# A nanobody at the surface of MinC

The target, the septum formation inhibitor MinC from Clostridium: MRRTVRSGQIINYPGNIVIIGDVNAGSEIYADGNIIVLGALKGYAHAGFGGNSKAIVAAFYLQPEILQIANVMTRSPEGSDKPQYPEVARVKGGTIIVEPYLPNKFI

The starting nanobody, numbered sequentially along its chain: QVQLQESGGGLVQPGGSLRLSCAASGSVGRIFWYGWYRQPPGKQREWVATIFSIGVAYYADSVKGRFAISRDNAKNTVYLQMNDLKPEDTAVYYCNALDSRGESWGQGTQVTVSS

The predicted pose of the binder on its target:
């Protein structure tokens, strides 16, 4: 998908989704699998929709309103600085952990 | 934060039906999902159902086929239709909702299933 997802837009896909562009605040992304945003993710993102806790969410700038993977969720802390590098979110130990993307760490 | 108020609880015979409502008010923006939870007497609160803004709903196994969750986005209201009620469905029922500021919870409404 090669465009900005604007406020009020909802994307629902029964698989993995890659967005080349920004996902603005007020938008919603649902995917049964992974969500990859080559841009800023600022909206609501729900990966692993339907219960796949192995799904991930990644973005160049991971700044979601709400991030959910399967049935686990987190919010961006208020006043957080803009990320300095791409980040990957995953479920670990029943919580969402956000880590910097490092080449070859996920291959 | 949204404010949530449940209604529709009461006393009902086994096999009967009730419809719960939960109205959202206050600073109501986009609500990503609504949920229903219940707390039976002497037990911990348990999940019942969730409905997402895309209209997809999920249910606890104990209520599948008997309960139906629905939402009316124009009225900022979620419903729980409870059919074929059993004594083990006796609980305080809570709604919750998720928006960009986090989860909000209602005060609860009592449902009692008893002869």
């Amino acid at each position: 998908m090669r465009r900005t997802v604007r406020s009020g837009q909802i994307i629902n896909y029964p698989g993995n989704i890659v967005i080349i562009g920004d996902v603005n605040a007020g938008s919603e992304i649902y995917a049964d699998g992974n969500i990859i945003v080559l841009g800023a993710l600022k909206g609501y993102a729900h990966a692993g929709f339907g219960g796949n806790s192995k799904a991930i969410v990644a973005a160049f700038y991971l700044q979601p309103e709400i991030l959910q993977i399967a049935n686990v969720m987190t919010r961006s802390p208020e006043g957080s600085d803009k990320p300095q590098y791409p980040e990957v979110a995953r479920v670990k130990g029943g919580t969402i952990i956000v880590e910097p993307y490092l080449p070859n760490k996920f291959i | 934060q949204v404010q949530l108020q449940e209604s529709g609880g009461g006393l009902v015979q086994p096999g009967g039906s009730l419809r719960l409502s939960c109205a959202a008010s206050g600073s109501v923006g986009r609500i990503f999902w609504y949920g229903w939870y219940r707390q039976p007497p002497g037990k911990q609160r348990e999940w019942v159902a969730t409905i997402f803004s895309i209209g997809v709903a999920y249910y606890a196994d104990s209520v599948k086929g008997r309960f139906a969750i629905s939402r009316d986005n124009a009225k900022n209201t979620v419903y729980l239709q409870m059919n074929d009620l059993k004594p083990e469905d006796t609980a305080v029922y809570y709604c919750n909702a998720l928006d960009s500021r986090g989860e909000s919870w209602g005060q609860g409404t009592q449902v009692t299933v008893s002869s």

The site spanned target strands carrying Glu28, Tyr30, Tyr44, His46, Ile66, Gln68, Met73 and Arg75, and loops carrying Gly26, Phe49 and Glu65. All three binder loops, CDR1 to CDR3, touched it. Each variant was made from the best design so far, called the parent sequence. All structures and effects described here were model predictions, untested by experiment.

## CDR1 and CDR2 on the target's strands and loops

Introducing arginine 30 to leucine and serine 53 to leucine into the binder sharply decreased its predicted affinity. In CDR1, Arg30 had formed a salt bridge with the target's Glu28 and a hydrogen bond to its Gly26 backbone. In CDR2, Ser53 had hydrogen-bonded to the target's Glu28 and Tyr30. No reliable pose emerged, but leucine's side chain can make none of these bonds, so either edit might have contributed.

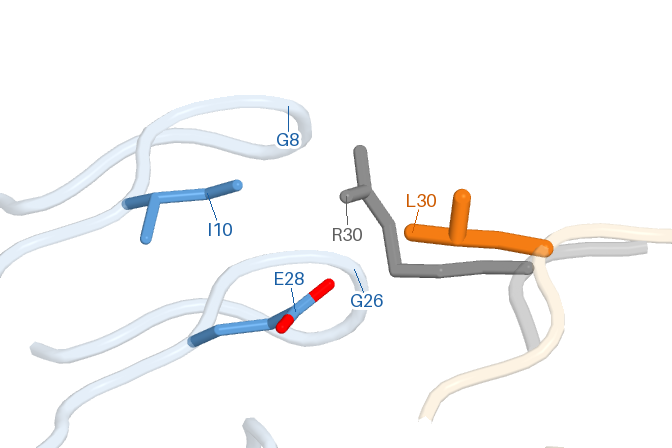
Arginine 30 to leucine, laid onto the parent's pose near target Gly26 and Glu28, with the old side chain gray, the new one orange and target residues blue. Only one of the repeated predictions is pictured each time, with dashes for its possible hydrogen bonds; only those that persist from model to model count as bonds in the text.

The variant with phenylalanine 32 to leucine, in CDR1, roughly matched the parent sequence in predicted affinity. Leucine still rested against the target's Glu28 and Tyr44 but no longer reached its Ile66, suggesting that this contact was dispensable. The parent sequence was kept.

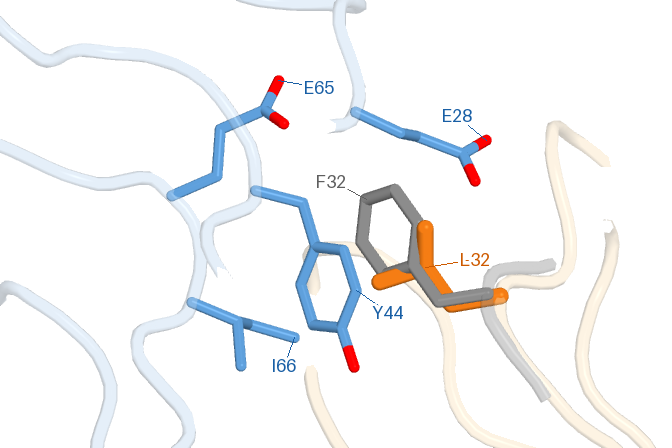
Phenylalanine 32 to leucine, with target Glu28, Tyr44 and Ile66.

Once tyrosine 58 to leucine and arginine 101 to glutamine were in the sequence, predicted affinity was lower. Tyr58 in CDR2 had lain against the target's Phe49, while Arg101 in CDR3 had bonded through its backbone to the target's Arg75. Glutamine retains that backbone, and with the pose uncertain, the contacts did not explain the decline.

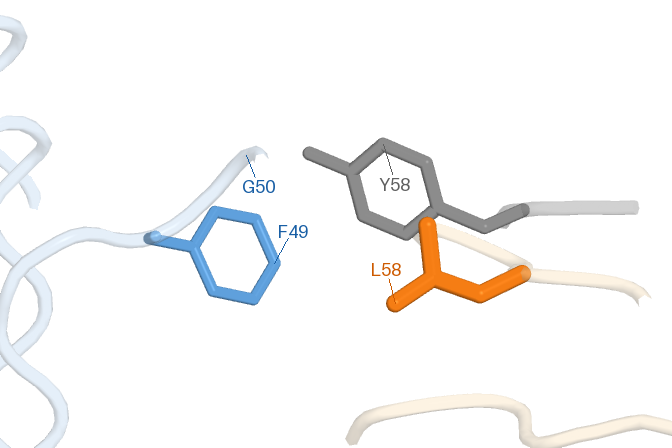
Tyrosine 58 to leucine, with target Phe49 and Gly50.

The complex with the binder bearing isoleucine 54 to alanine was predicted to be much looser than the parent's. This CDR2 isoleucine had nestled against the target's Tyr30 and Phe49. The variant could not be placed with confidence, but alanine's lone methyl group probably covered too little of that nonpolar surface.

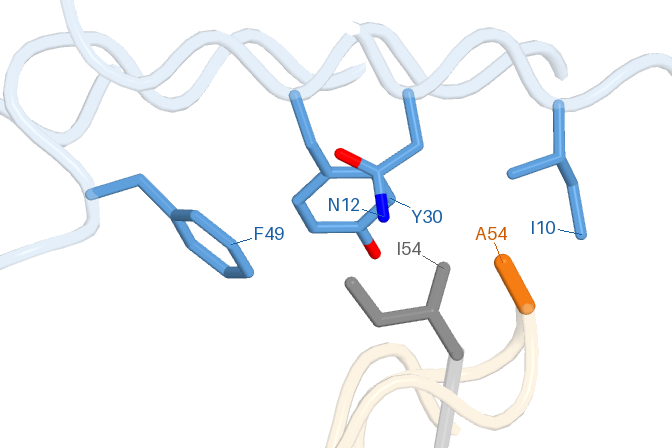
Isoleucine 54 to alanine, with target Ile10, Tyr30 and Phe49.

Introducing phenylalanine 32 to tyrosine and isoleucine 54 to leucine greatly decreased predicted affinity. One edit added a hydroxyl beside the target's Glu28, Tyr44 and Ile66, and the other moved a branch point beside its Tyr30 and Phe49. Either might have spoiled a close fit, though no dependable structure was obtained.

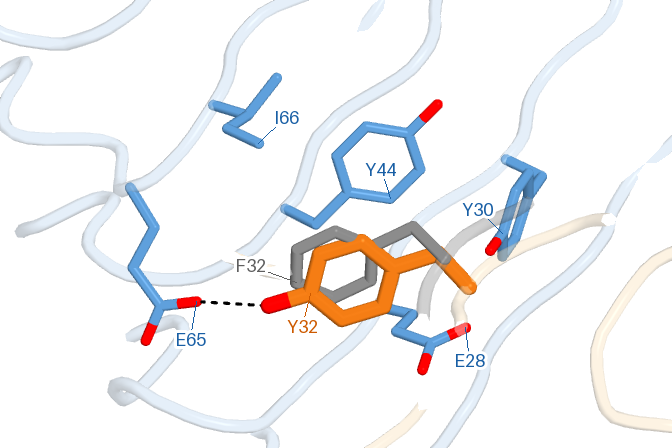
Phenylalanine 32 to tyrosine, with target Glu28, Tyr44 and Ile66.

For the variant with phenylalanine 52 to serine, in CDR2, predicted affinity fell below that of the parent sequence. The ring had touched the target's Tyr30, His46 and Phe49. Serine may have been too short to replace that packing or find a polar partner, although its placement was unresolved.

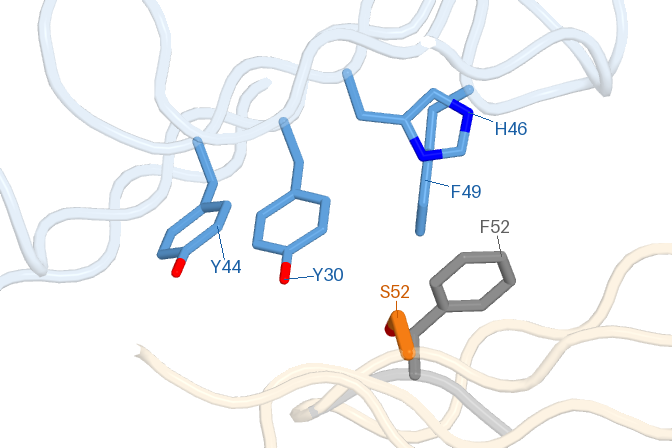
Phenylalanine 52 to serine, with target Tyr30, His46 and Phe49.

With valine 56 changed to isoleucine, predicted affinity was essentially unchanged. Both side chains leaned from CDR2 onto the target's Phe49, and the extra carbon apparently added little. The parent sequence retained valine.

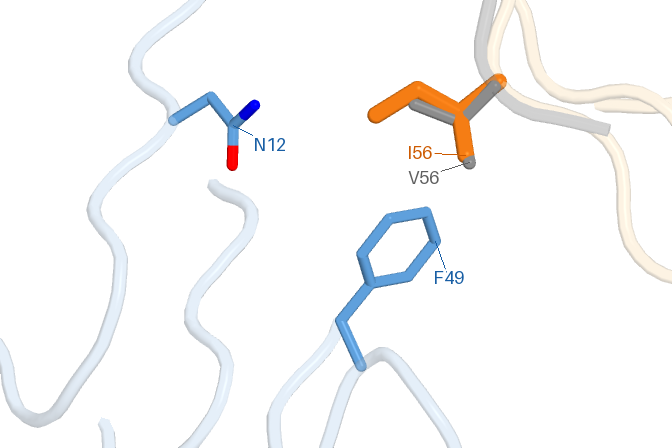
Valine 56 to isoleucine, with target Asn12 and Phe49.

## CDR3 and CDR1 around the target's Ile66

The complex formed with leucine 98 changed to arginine was expected to be far looser. Leu98 in CDR3 had sat against the target's nonpolar Ile66 and Met73. The model found no convincing pose, and a long, charged side chain plausibly suited this patch poorly, especially with the target's Arg75 nearby.

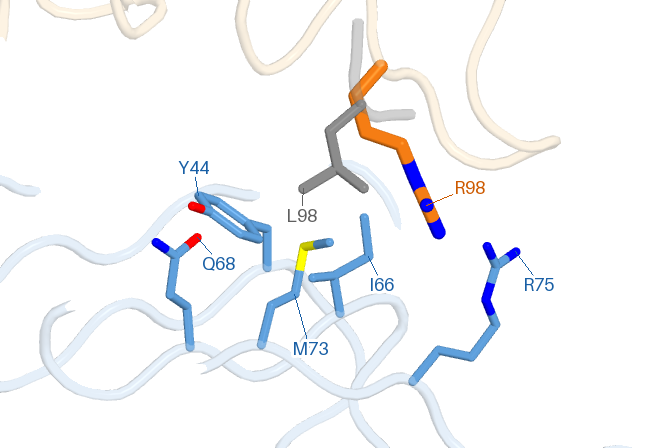
Leucine 98 to arginine, with target Ile66, Met73 and Arg75.

Introducing arginine 30 to serine and leucine 98 to tyrosine steeply reduced predicted affinity. Serine could not reproduce the salt bridge to the target's Glu28, and tyrosine may have been too bulky beside its Ile66 and Met73. The binding geometry was uncertain, and the effects could not be separated.

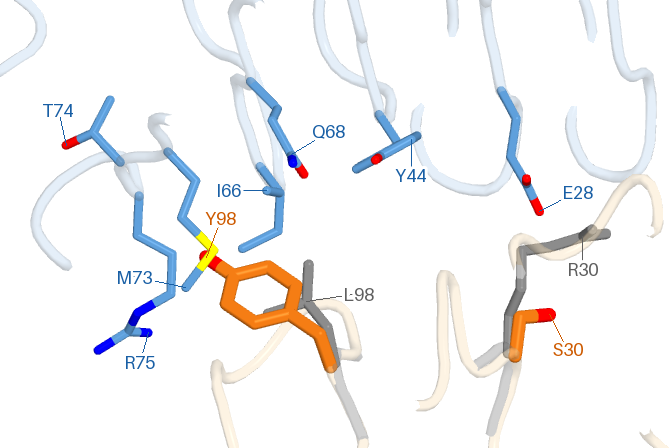
Leucine 98 to tyrosine and arginine 30 to serine, laid onto the parent's pose, with target Glu28, Ile66 and Met73.

The variant carrying serine 100 to asparagine and arginine 101 to threonine had lower predicted affinity than the parent sequence. Ser100 had touched the target's Glu65, next to the backbone bond from Arg101 to the target's Arg75. The edits might have reshaped CDR3, but without a trustworthy pose the cause remained open.

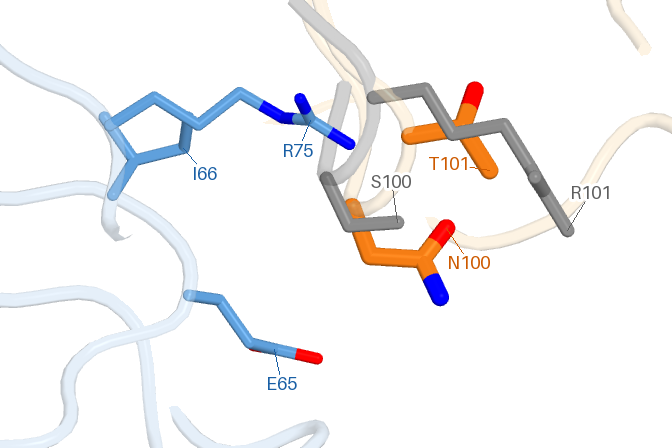
Serine 100 to asparagine and arginine 101 to threonine, with target Glu65 and Arg75.

Once phenylalanine 32 to valine and arginine 101 to glycine were in place, modelled affinity was lower. Valine offered less reach toward the target's Glu28 and Tyr44, while glycine could have loosened the backbone that met its Arg75. Both explanations were tentative, since the pose was again unreliable.

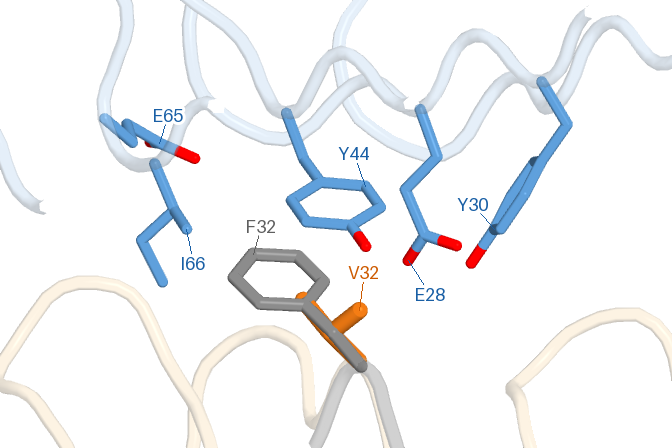
Phenylalanine 32 to valine, with target Glu28, Tyr44 and Ile66.

## Around the target's Tyr30 and Phe49

The complex with the binder bearing tryptophan 33 to glutamate and tyrosine 58 to phenylalanine was predicted to be tighter. In CDR1, Trp33 had hydrogen-bonded to the target's Gln68, whereas glutamate only grazed that residue and the target's Tyr44. Phe58 kept the contact with the target's Phe49 and added its Gly50. Closer packing or the removal of a bulky ring might have helped, but neither edit could be credited alone. This variant became the parent sequence.

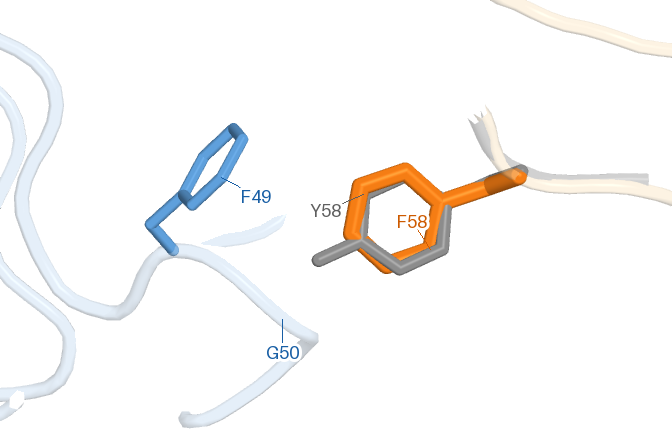
Tyrosine 58 to phenylalanine, with target Phe49 and Gly50.

Introducing phenylalanine 52 to asparagine increased predicted affinity. Asparagine gave up the target's His46, stayed against its Tyr30 and Phe49, and hydrogen-bonded to its Asn12. The binder's other contacts shifted too. Its Phe32 left the target's Ile66 and made a backbone hydrogen bond to the target's Tyr30, which its Ser53 and Ile54 released. Its Glu33 now touched that tyrosine and hydrogen-bonded to the target's Tyr44.

The amide seemed to offer a reach that serine had lacked, although serine had been tried in a different parent sequence. Asn52 was carried forward.

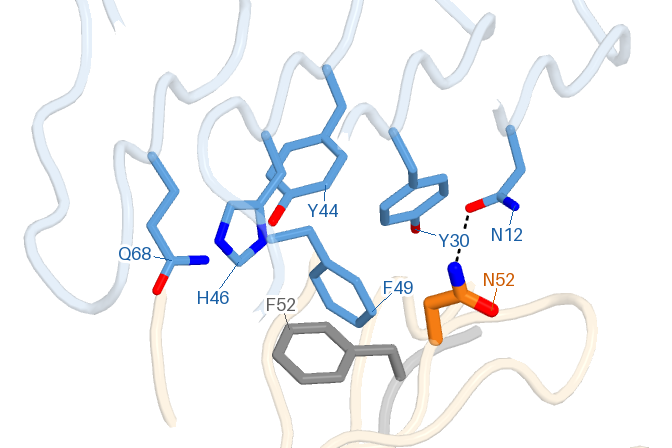
Phenylalanine 52 to asparagine, with target Asn12, Tyr30, His46 and Phe49.

For the variant with arginine 30 to lysine and glycine 102 to arginine, predicted affinity decreased. Lysine kept the salt bridge to the target's Glu28 but lost the packing against it and the bond to the target's Gly26. Arg102 in CDR3 merely brushed the target's Arg75, a like charge. The binder's Asn52 also lost its bond to the target's Asn12. Charge alone may have been insufficient at position 30, though either edit could have been responsible.

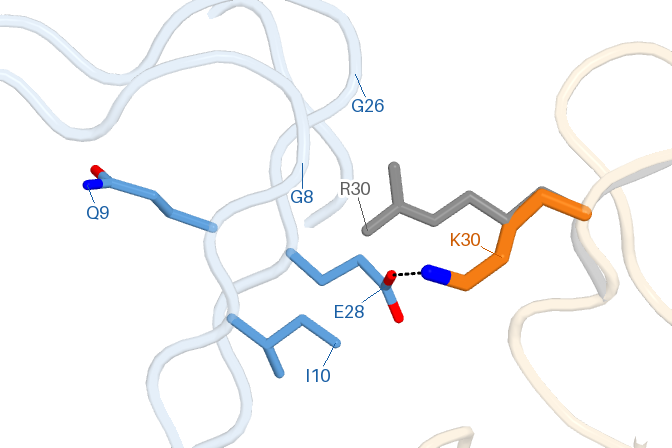
Arginine 30 to lysine, with target Gly26 and Glu28.

Once arginine 30 to isoleucine and asparagine 52 to tyrosine were in the sequence, expected affinity was lower. Isoleucine touched only the target's Gly26, with no salt bridge. Tyr52 regained the target's His46 but lost its Asn12, and the neighbouring shifts that had accompanied Asn52 reversed. A ring at position 52 thus seemed to favor the older arrangement, but its cost could not be separated from that of losing Arg30.

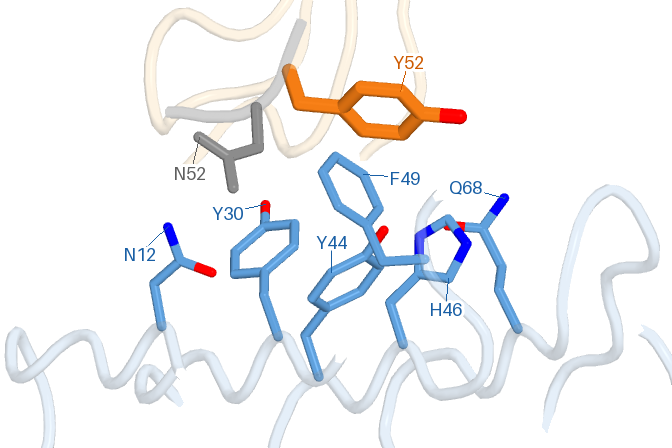
Asparagine 52 to tyrosine, with target Asn12, Tyr30, His46 and Phe49.

## The flanks at the target's Met73 and Gly50

The complex formed with leucine 98 changed to asparagine was predicted to be looser. In this parent sequence, leucine lay against the target's Tyr44 and Met73. Asparagine exchanged that packing for a hydrogen bond to the target's Gln68, which apparently did not make up for the lost nonpolar contact.

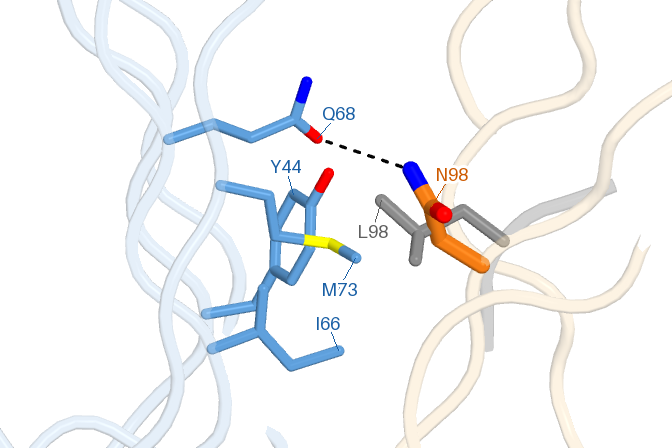
Leucine 98 to asparagine, with target Tyr44, Gln68 and Met73.

Introducing phenylalanine 58 to lysine increased the binder's predicted affinity. Lysine still lay along the target's Phe49 and Gly50, and its charged tip formed a salt bridge with the target's Asp32. The binder's framework Trp47 gained the target's Gly50, its Val56 replaced its Ile54 against the target's Asn12, and its Leu98 left the target's Met73. Lysine probably suited this position because it combined a hydrocarbon stem with a complementary charge. The edit was kept.

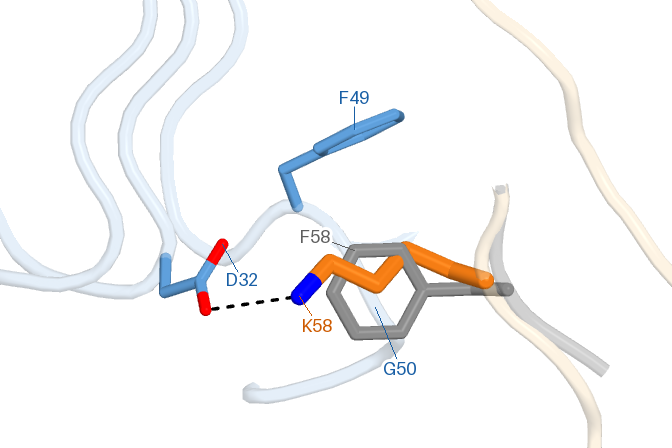
Phenylalanine 58 to lysine, with target Asp32, Phe49 and Gly50.

## The whole interface

The best design carried tryptophan 33 to glutamate, phenylalanine 52 to asparagine and tyrosine 58 to lysine. It had a confidently modelled interface and was predicted to bind far more tightly than the starting nanobody.

Its sequence was: QVQLQESGGGLVQPGGSLRLSCAASGSVGRIFEYGWYRQPPGKQREWVATINSIGVAKYADSVKGRFAISRDNAKNTVYLQMNDLKPEDTAVYYCNALDSRGESWGQGTQVTVSS

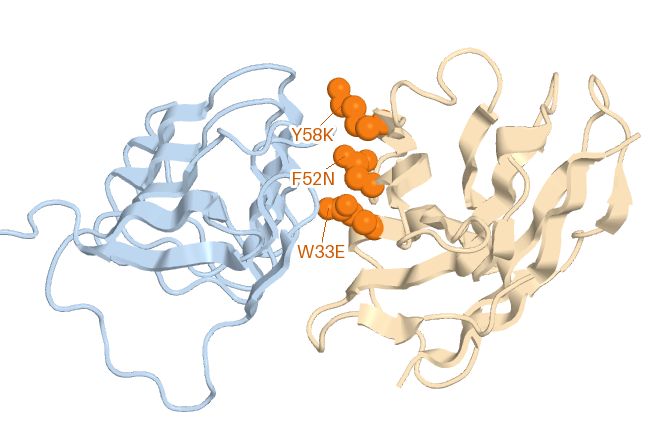
The final complex, with the target pale blue, the binder pale orange and the side chains that differ from the start as orange spheres.

The predictions favored polar groups able to reach specific partners. The clearest cases were the binder's Asn52, facing the target's Asn12, and its Lys58, facing the target's Asp32. The binder's Glu33 ended up hydrogen-bonded to the target's Tyr44 and His46, though its effect was never isolated. The binder's Arg30 and Ser53 held the target's Glu28, and its Arg101 backbone met the target's Arg75. Replacing any of these three accompanied weaker predicted binding, always alongside another edit.

The predictions also favored medium-sized nonpolar side chains at binder positions 54 and 98, where isoleucine finally rested on the target's Ile10 and leucine on its Tyr44 and Ile66. In the starting design, position 32 accepted phenylalanine or leucine, and position 56 valine or isoleucine. The changes they most clearly argued against were shrinking position 52 to serine or position 54 to alanine, and placing a charged or polar side chain at position 98.